The starting design is a 94-residue minibinder against oligoribonuclease from Actinomycetes. The target sequence may cover only one domain of the enzyme.

Target: MSISSERIVWIDCEMTGLDVEDDALVEVGVLVTDADLNILGSGVEFVIKPGDESPAGALENMNDFVRSMHEASGLLPDIEHGVSMDYAQEQVLRYIKKYVPV

Starting design: MSEKREELVEKAKNGEGFVIVFRAEPGGDAEVIGIVKSTEEALEIAKEDPELKEELLEIAKTPPEEVPVSEFVEELAKKLGPEDDLYIIVFVSN

In silico complex, binder last:
Amino acid sequence: MSISSERIVWIDCEMTGLDVEDDALVEVGVLVTDADLNILGSGVEFVIKPGDESPAGALENMNDFVRSMHEASGLLPDIEHGVSMDYAQEQVLRYIKKYVPV
Amino acid sequence: MSEKREELVEKAKNGEGFVIVFRAEPGGDAEVIGIVKSTEEALEIAKEDPELKEELLEIAKTPPEEVPVSEFVEELAKKLGPEDDLYIIVFVSN
Repeated sequence: MSISSERIVWIDCEMTGLDVEDDALVEVGVLVTDADLNILGSGVEFVIKPGDESPAGALENMNDFVRSMHEASGLLPDIEHGVSMDYAQEQVLRYIKKYVPV
Repeated sequence: MSEKREELVEKAKNGEGFVIVFRAEPGGDAEVIGIVKSTEEALEIAKEDPELKEELLEIAKTPPEEVPVSEFVEELAKKLGPEDDLYIIVFVSN
């Protein structure tokens, strides 16, 4: 049993662009590790469909370069069927709390 | 090891992202507290993996820039609450 309670949450955020005011989060991946970088659990990943909490027009106003990258990766068509931001956050929080000592 | 960890390492090697370290404070809410500003600080978190340490070291030598922190991460940190020994590292890309 590890006596260290240190946990590291590794979050990968994919955005429609890097402007906090105009761009939205469209994919999130999360891993939790201990201090030795052992991955705890299998992680979670969600494609997110931006809703009212996200800047208006973030998907429509994405510049052509960014849009082309997400088309090439296959992410762009998946966004229409993505989960809500609230659902993704709830699931991420549940995963993290499973591995954080109470 | 999951494919997610390998992806994070590869993004860090290519300079695709920024590192934000969250700390849970005793008695306080979990908040975004800063960006890892030095190679040594980042590597203290990633110790026990010399390969990852060296790659993060190279990334941390990049001059610090303002890191966009999405509302998702800020709200997540608030909901985690005050947790000693909880660190959060965020990579952001488009």

All structures and binding outcomes here are computed, not measured.

The binder's third strand lies alongside a target strand, with Y87, I89, F91 and S93 making backbone hydrogen bonds along the target's R7 to M15. Its third helix presents F72, L76, K79 and L80 to the target helix spanning M85 to K97. Each step makes substitutions in the parent sequence, meaning the best design so far, and is compared with it.

## Step 1: F72->L

Applied to this binder, F72->L is predicted to be detrimental to binding. In the parent, this third-helix phenylalanine rests against target L25, V28, M85, A88, Q89 and V92. The variant has no reliable pose, but leucine is probably too small to cover such a broad, mostly nonpolar patch. F72 stays.

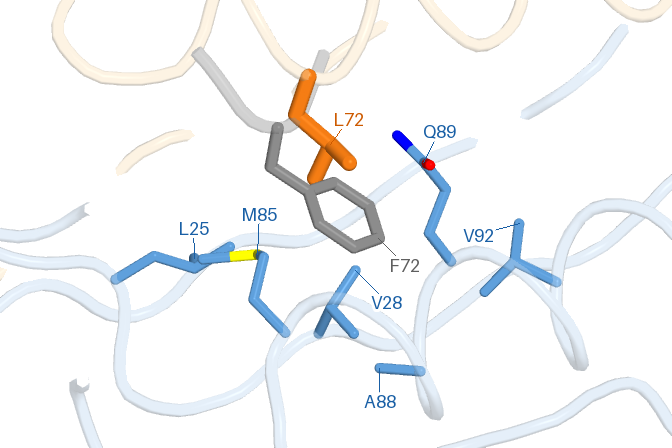
F72->L beside target L25, V28, M85, A88, Q89 and V92, with the old side chain gray, the new one orange and target residues blue. Only one of the repeated predictions is pictured each time, with dashes for its possible hydrogen bonds; the text follows the consensus of the predictions, so the two can differ.

## Step 2: L76->A

The L76->A variant is predicted to bind worse than the parent. One helical turn along from F72, the leucine meets target V92, L93 and I96. Alanine cannot be placed with confidence, and a lone methyl group would likely leave a gap against those hydrophobic side chains. L76 is retained.

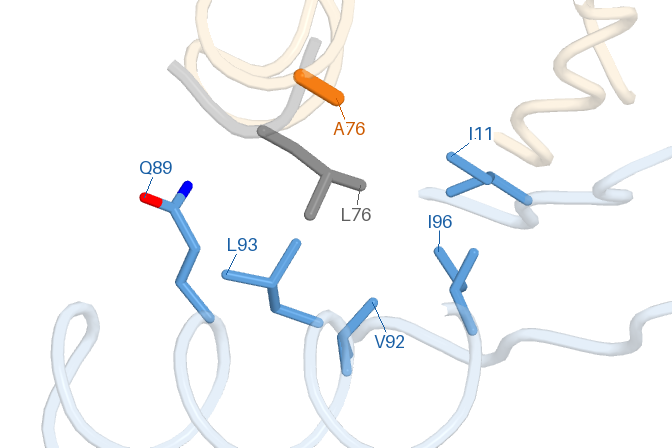
L76->A, overlaid on the parent's pose, near target I11, Q89, V92, L93 and I96.

## Step 3: G27->S/I45->V/T62->K/V67->R

In this model, G27->S/I45->V/T62->K/V67->R appears to leave binding about the same. Position 45 is in the binder's second helix and the others are in loops. None makes a lasting target contact before or after, which fits the neutral result. The parent is unchanged.

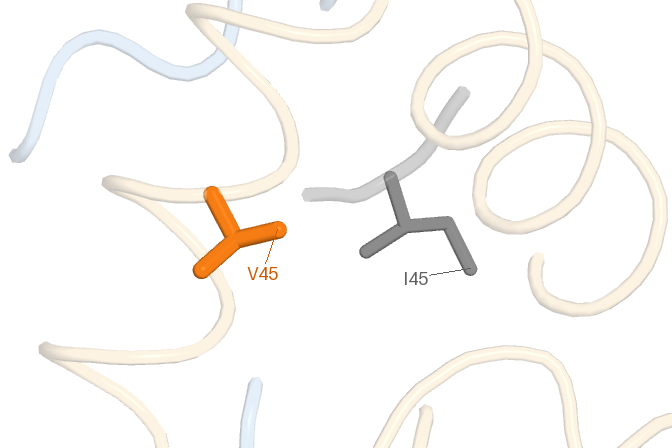
I45->V, with the old binder overlaid on the new pose and no target residue near enough to draw.

## Step 4: A12->I/P64->G

A12->I/P64->G is predicted to benefit binding. Neither position 12, in the first helix, nor position 64, in a loop, has a steady target contact in either version, although binder T39 now meets target D12. A bulkier helix residue or a looser loop might adjust the fit, but the contacts do not establish a cause. Both substitutions enter the parent sequence.

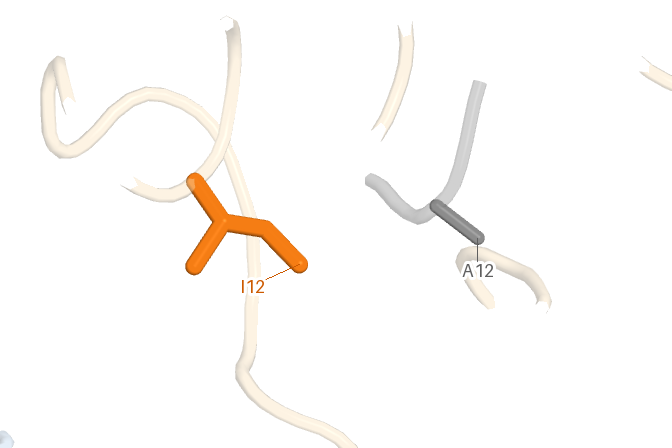
A12->I, with the old binder overlaid on the new pose and no target residue within drawing range.

## Step 5: E71->R/L86->A

The E71->R/L86->A variant comes out as a weaker predicted binder. E71, in the third helix, has no stable target contact, whereas L86, in the third strand, lies against target R7, V9 and V100. The new pose is uncertain. Lost leucine packing is the likelier cause, though the charge reversal may contribute, and neither is kept.

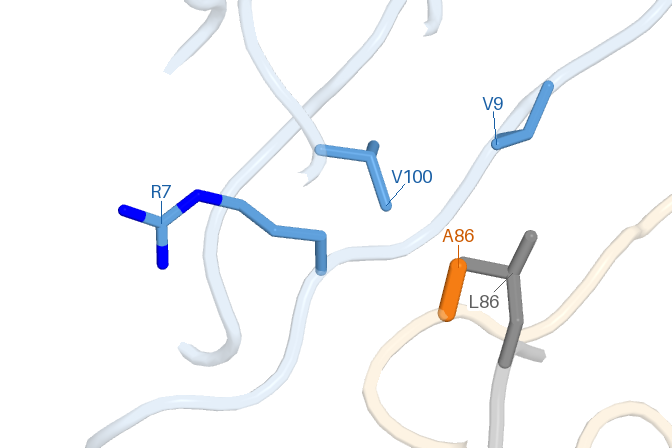
L86->A next to target R7, V9 and V100.

## Step 6: E75->T/L76->D

In the model, E75->T/L76->D leaves the binder far worse at binding, with no dependable pose. E75, also in the third helix, only grazes target Q89, while L76 covers target V92, L93 and I96. Burying a carboxylate there would cost its hydration without supplying a charged partner, which plausibly explains much of the drop. The pair is discarded.

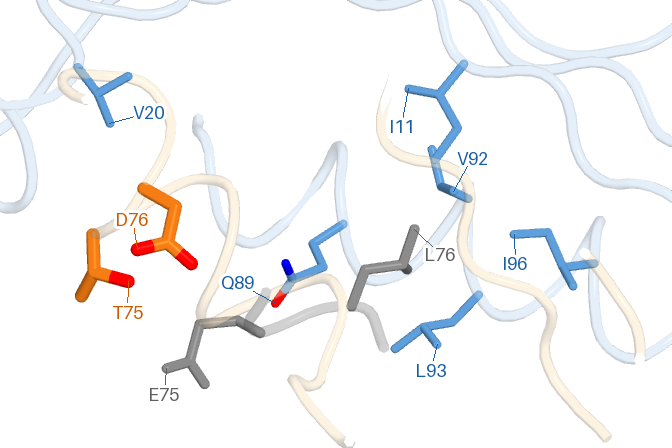
L76->D/E75->T, overlaid on the parent's pose, with target I11, V20, Q89, V92, L93 and I96.

## Step 7: L80->Q

L80->Q is expected to harm binding. L80 continues the third helix's nonpolar stripe, contacting target L93, I96 and K97. The glutamine variant does not settle into a clear pose. Glutamine is long enough to reach, so its polar amide is probably the poor match for this surface. Leucine stays.

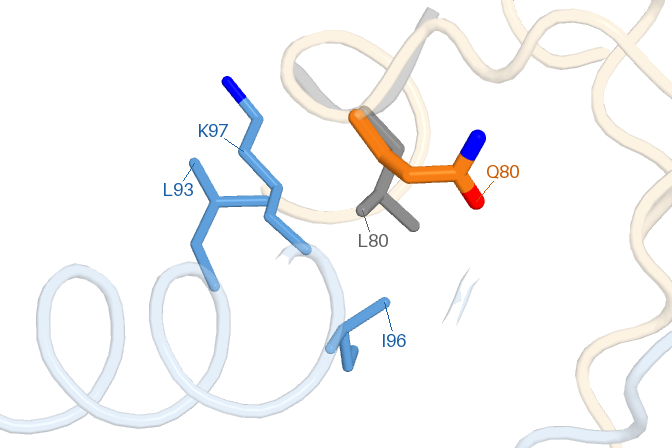
L80->Q facing target L93, I96 and K97.

## Step 8: L76->I/V92->G

Against this target, L76->I/V92->G is a poorer predicted binder than the parent, and its placement is unreliable. Isoleucine preserves hydrophobicity opposite target V92, L93 and I96, but branches closer to the backbone and suits helices less well. The binder's own V92 only brushes target C13, M15 and L18, yet glycine could loosen its strand. Either might be responsible, and both are dropped.

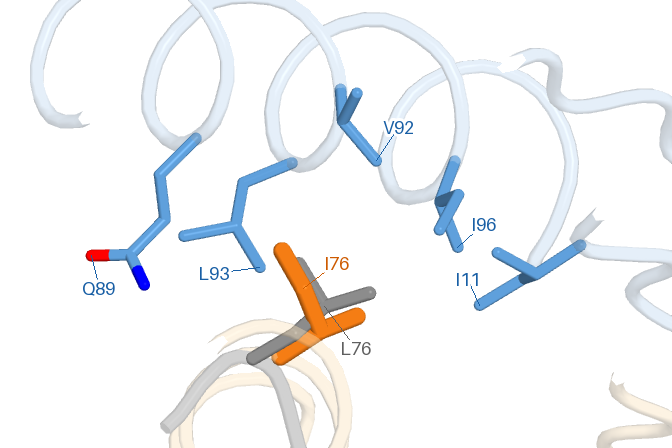
L76->I among target I11, Q89, V92, L93 and I96.

## Step 9: S70->W/F72->I/E83->W/L86->M

S70->W/F72->I/E83->W/L86->M appears to make modelled binding much worse, leaving no trustworthy pose. It removes the F72 ring from target L25, V28, M85, A88 and Q89, and alters the L86 contact with target R7, V9 and V100. The tryptophans replace a helix residue that skims target V20 and a loop residue with no regular contact. Step 1 makes F72 a suspect, but the blame cannot be divided. The parent stands.

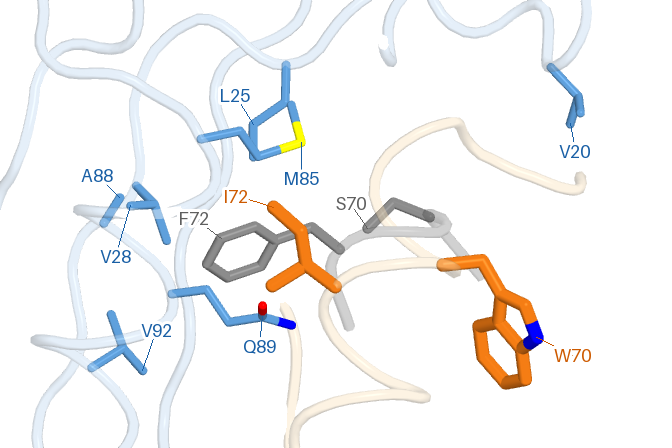
F72->I/S70->W with target V20, L25, V28, M85, A88, Q89 and V92.

## Step 10: G17->N/E83->H

G17->N/E83->H is predicted to be roughly neutral. Both loop positions start without steady contacts. N17 lightly touches target E14, M69 and H70, and H83 reaches target V100, while binder T39 loses target D12. These peripheral changes may be too small to matter or may cancel, and they are not adopted.

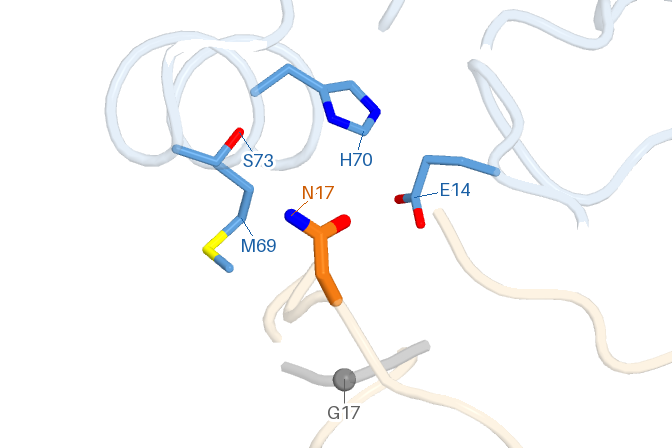
G17->N near target E14, M69, H70 and S73, with the old binder overlaid on the new pose.

## Step 11: V67->Y

The V67->Y variant is a better predicted binder than the parent. In the loop before the third helix, valine makes no consistent contact, and tyrosine just reaches target V20. Meanwhile binder E40, K53 and Y87 lose packing with target L31, L37 and E6, respectively. The ring may offer useful nonpolar surface, but such a light touch does not fully explain the gain. Y67 is carried forward.

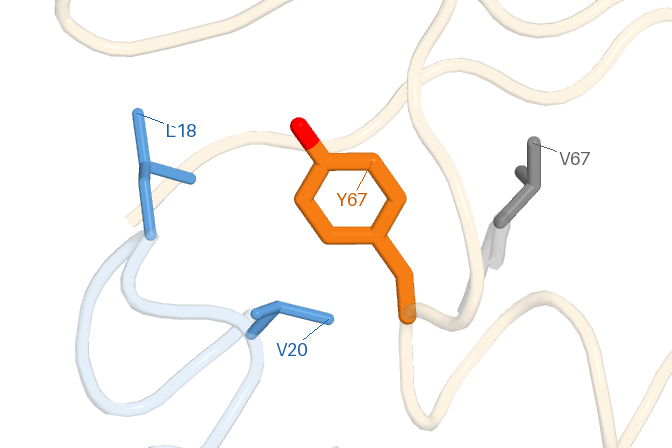
V67->Y beside target L18 and V20, with the old binder overlaid on the new pose.

## Step 12: A46->H/P68->K/V73->I/E83->A

In this model, A46->H/P68->K/V73->I/E83->A appears to weaken binding, and the pose shifts. H46, in the second helix, remains marginal near target L37. In the third helix, K68 keeps proline's contact with target V20, and I73 packs more fully on target I11 and C13. Binder K4 also gains a salt bridge to target E27.

On the other hand, position 83 loses a backbone hydrogen bond to target P101, and binder V69 leaves target C13. The added contacts apparently do not compensate, and the set is rejected.

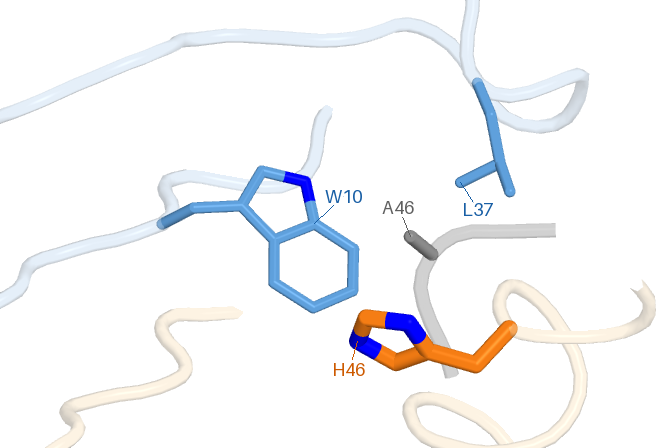
A46->H near target W10 and L37, with the old binder overlaid on the new pose.

## Step 13: P68->T/L86->E

P68->T/L86->E is predicted to be highly detrimental, and no convincing pose emerges. P68 contacts target V20, and L86 contacts target R7, V9 and V100. Glutamate might seem a partner for that arginine, but it would also put a charge against two valines, close to target E6. Losing the proline could add to the cost. Neither substitution is kept.

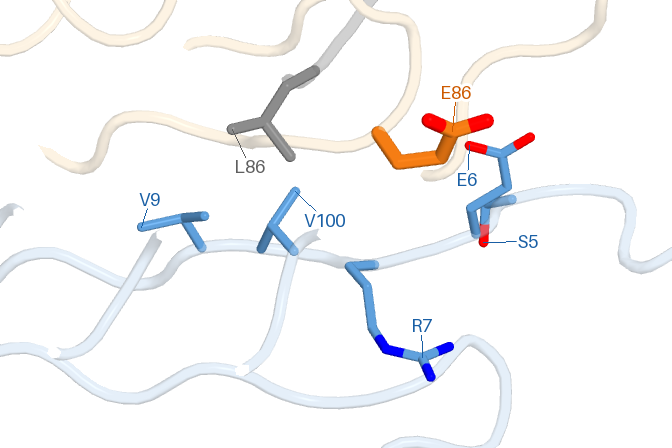
L86->E with target S5, E6, R7, V9 and V100.

## Step 14: P68->A/Y87->F

The P68->A/Y87->F variant is computed to bind less well than the parent. A68 still meets target V20. F87 keeps the backbone bond to target V9, adds one to R7 and packs against target E6, while binder F72 gains target A88 and V92.

However, binder V69 loses target C13, as it did when P68 was replaced in step 12. Proline may help position the start of the third helix, although it is never changed alone. The parent is retained.

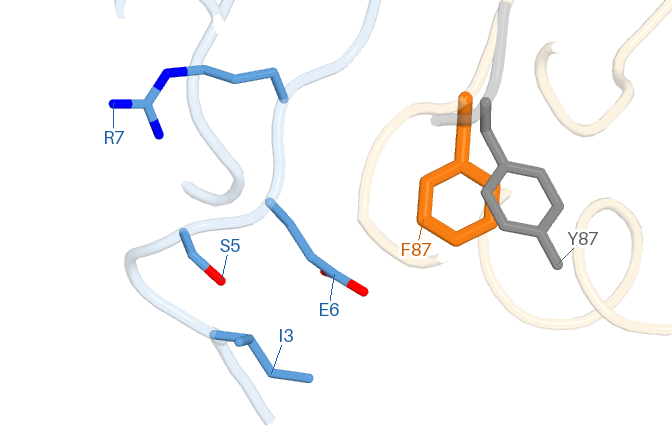
Y87->F near target I3, S5, E6 and R7.

## Step 15: L43->I/L80->K

L43->I/L80->K leaves the binder far worse in the model, without a well-defined pose. L43, in the second helix, rests on target W10, and L80 rests on target L93 and I96. Lysine brings a charge to a site where glutamine already fares poorly, though isoleucine could also disturb the fit against the tryptophan. Both leucines stay.

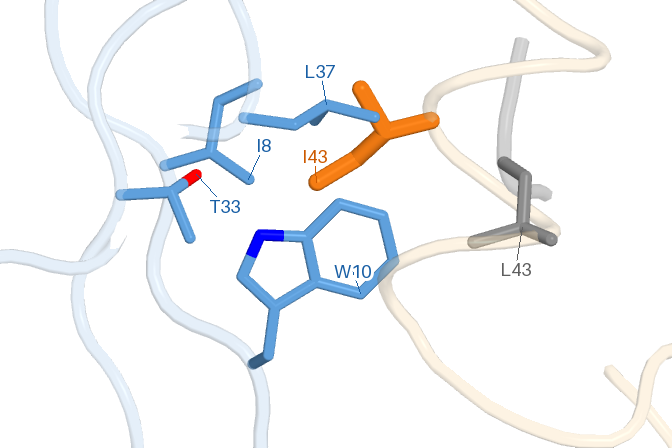
L43->I, overlaid on the parent's pose, with target I8, W10, T33 and L37.

## Step 16: K79->N/I88->W

K79->N/I88->W is predicted to hurt binding. In the third helix, the shorter N79 keeps contact with target L93 but loses lysine's hydrogen bond to target Q89. In the third strand, W88 retains target V9 and I11 and extends to I96. Binder D85 gains a hydrogen bond to target S5 but approaches the like-charged E6. The lost bond, repulsion or crowding by tryptophan could each matter, and the pair is set aside.

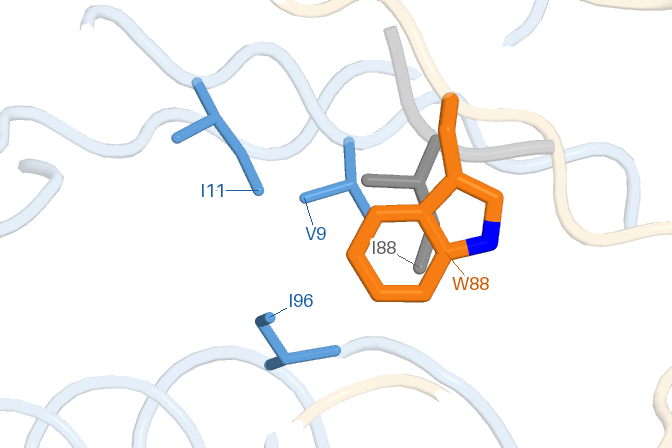
I88->W against target V9, I11 and I96.

## Step 17: R5->L/P82->L

The R5->L/P82->L variant is a far better predicted binder than the parent. R5, in the first helix, has no steady contact, but L5 packs against target G29, L31, G43, V44 and E45. Glycines leave room on a strand surface, and leucine can cover it without burying a charge. Neighboring binder K4 gains a salt bridge to target E27 and contact with D12.

L82 stays at the fringe, brushing target V100 and V102, so L5 is the more likely contributor, though it is not tested alone. The gain comes despite lost hydrogen bonds from binder K79 and S93 to target Q89 and M15. Both leucines join the parent.

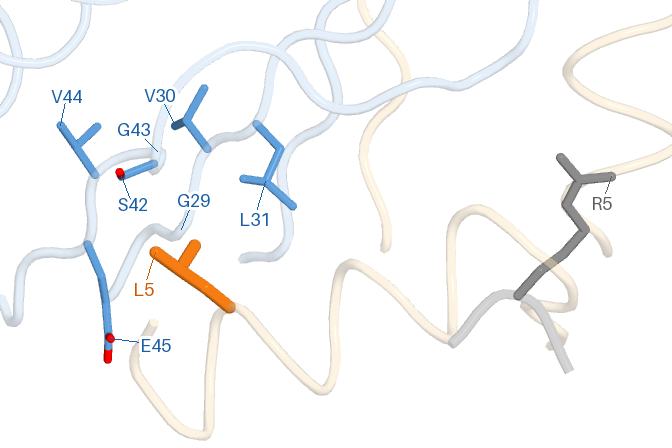
R5->L with target G29, V30, L31, S42, G43, V44 and E45, the old binder overlaid on the new pose.

## Step 18: A46->V/P50->E/E66->K/E83->L

In this model, A46->V/P50->E/E66->K/E83->L appears to improve binding. Positions 46, 50 and 83 previously lack steady contacts. In the second helix, V46 now grazes target I3, while E50 packs on target I3 and S4 and hydrogen bonds to the S4 and S5 backbone and the S5 side chain. A carboxylate suits these exposed donors.

In the loops, K66 keeps the contact with target V20 and L83 meets target V102. Binder I12 also gains target T33, while L43 loses target L37. No single substitution can be credited, and all are kept.

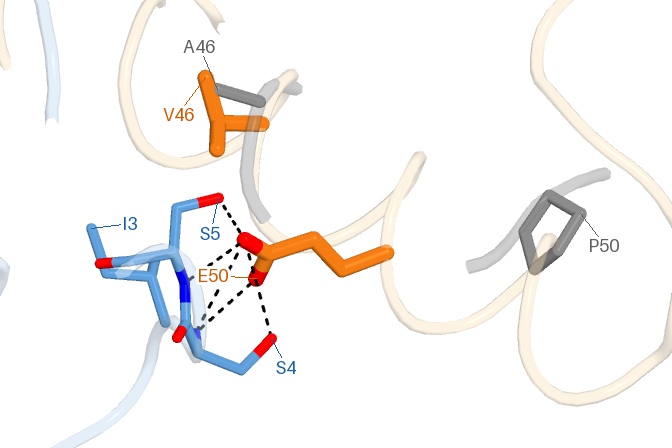
P50->E/A46->V beside target I3, S4 and S5, with the old binder overlaid on the new pose.

## The final design

The step 18 design is the best overall, with a confidently modelled interface and far better predicted binding than the start. It carries R5->L/A12->I/A46->V/P50->E/P64->G/E66->K/V67->Y/P82->L/E83->L.

Final design: MSEKLEELVEKIKNGEGFVIVFRAEPGGDAEVIGIVKSTEEALEIVKEDEELKEELLEIAKTPGEKYPVSEFVEELAKKLGLLDDLYIIVFVSN

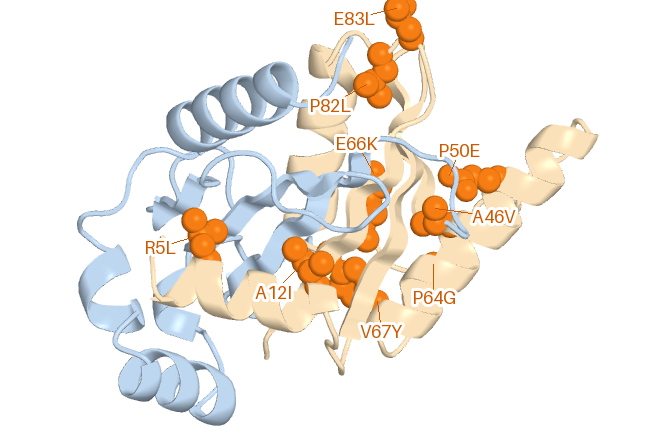
The final complex, with the target pale blue, the binder pale orange and side chains that differ from the start as orange spheres.

## What this target wants

The predictions favor a binder strand paired with target V9 to C13, with nonpolar L86, I88, I89 and V90 packing alongside. They also favor a hydrophobic helix face: aromatic F72 over the target patch around L25, V28 and M85, and leucines at 76 and 80 against target V92, L93 and I96. Single substitutions support those three helix positions most directly.

The best design adds a nonpolar first-helix face, with L5 over target G29, L31 and G43, and L8 and I12 near target W10. Binder P68 and Y67 cover the target loop around L18 and V20. Charged side chains fit where they have partners: K4 with target E27, K11 with target D12, and E50 with target S4 and S5.

The predictions argue against shrinking F72 or L76 and against making L80 polar. With less certainty, they also disfavor charges at 76, 80 or 86 and replacing P68 or L86. Extra contacts alone are a poor guide, since several variants gain them and are still predicted to bind worse.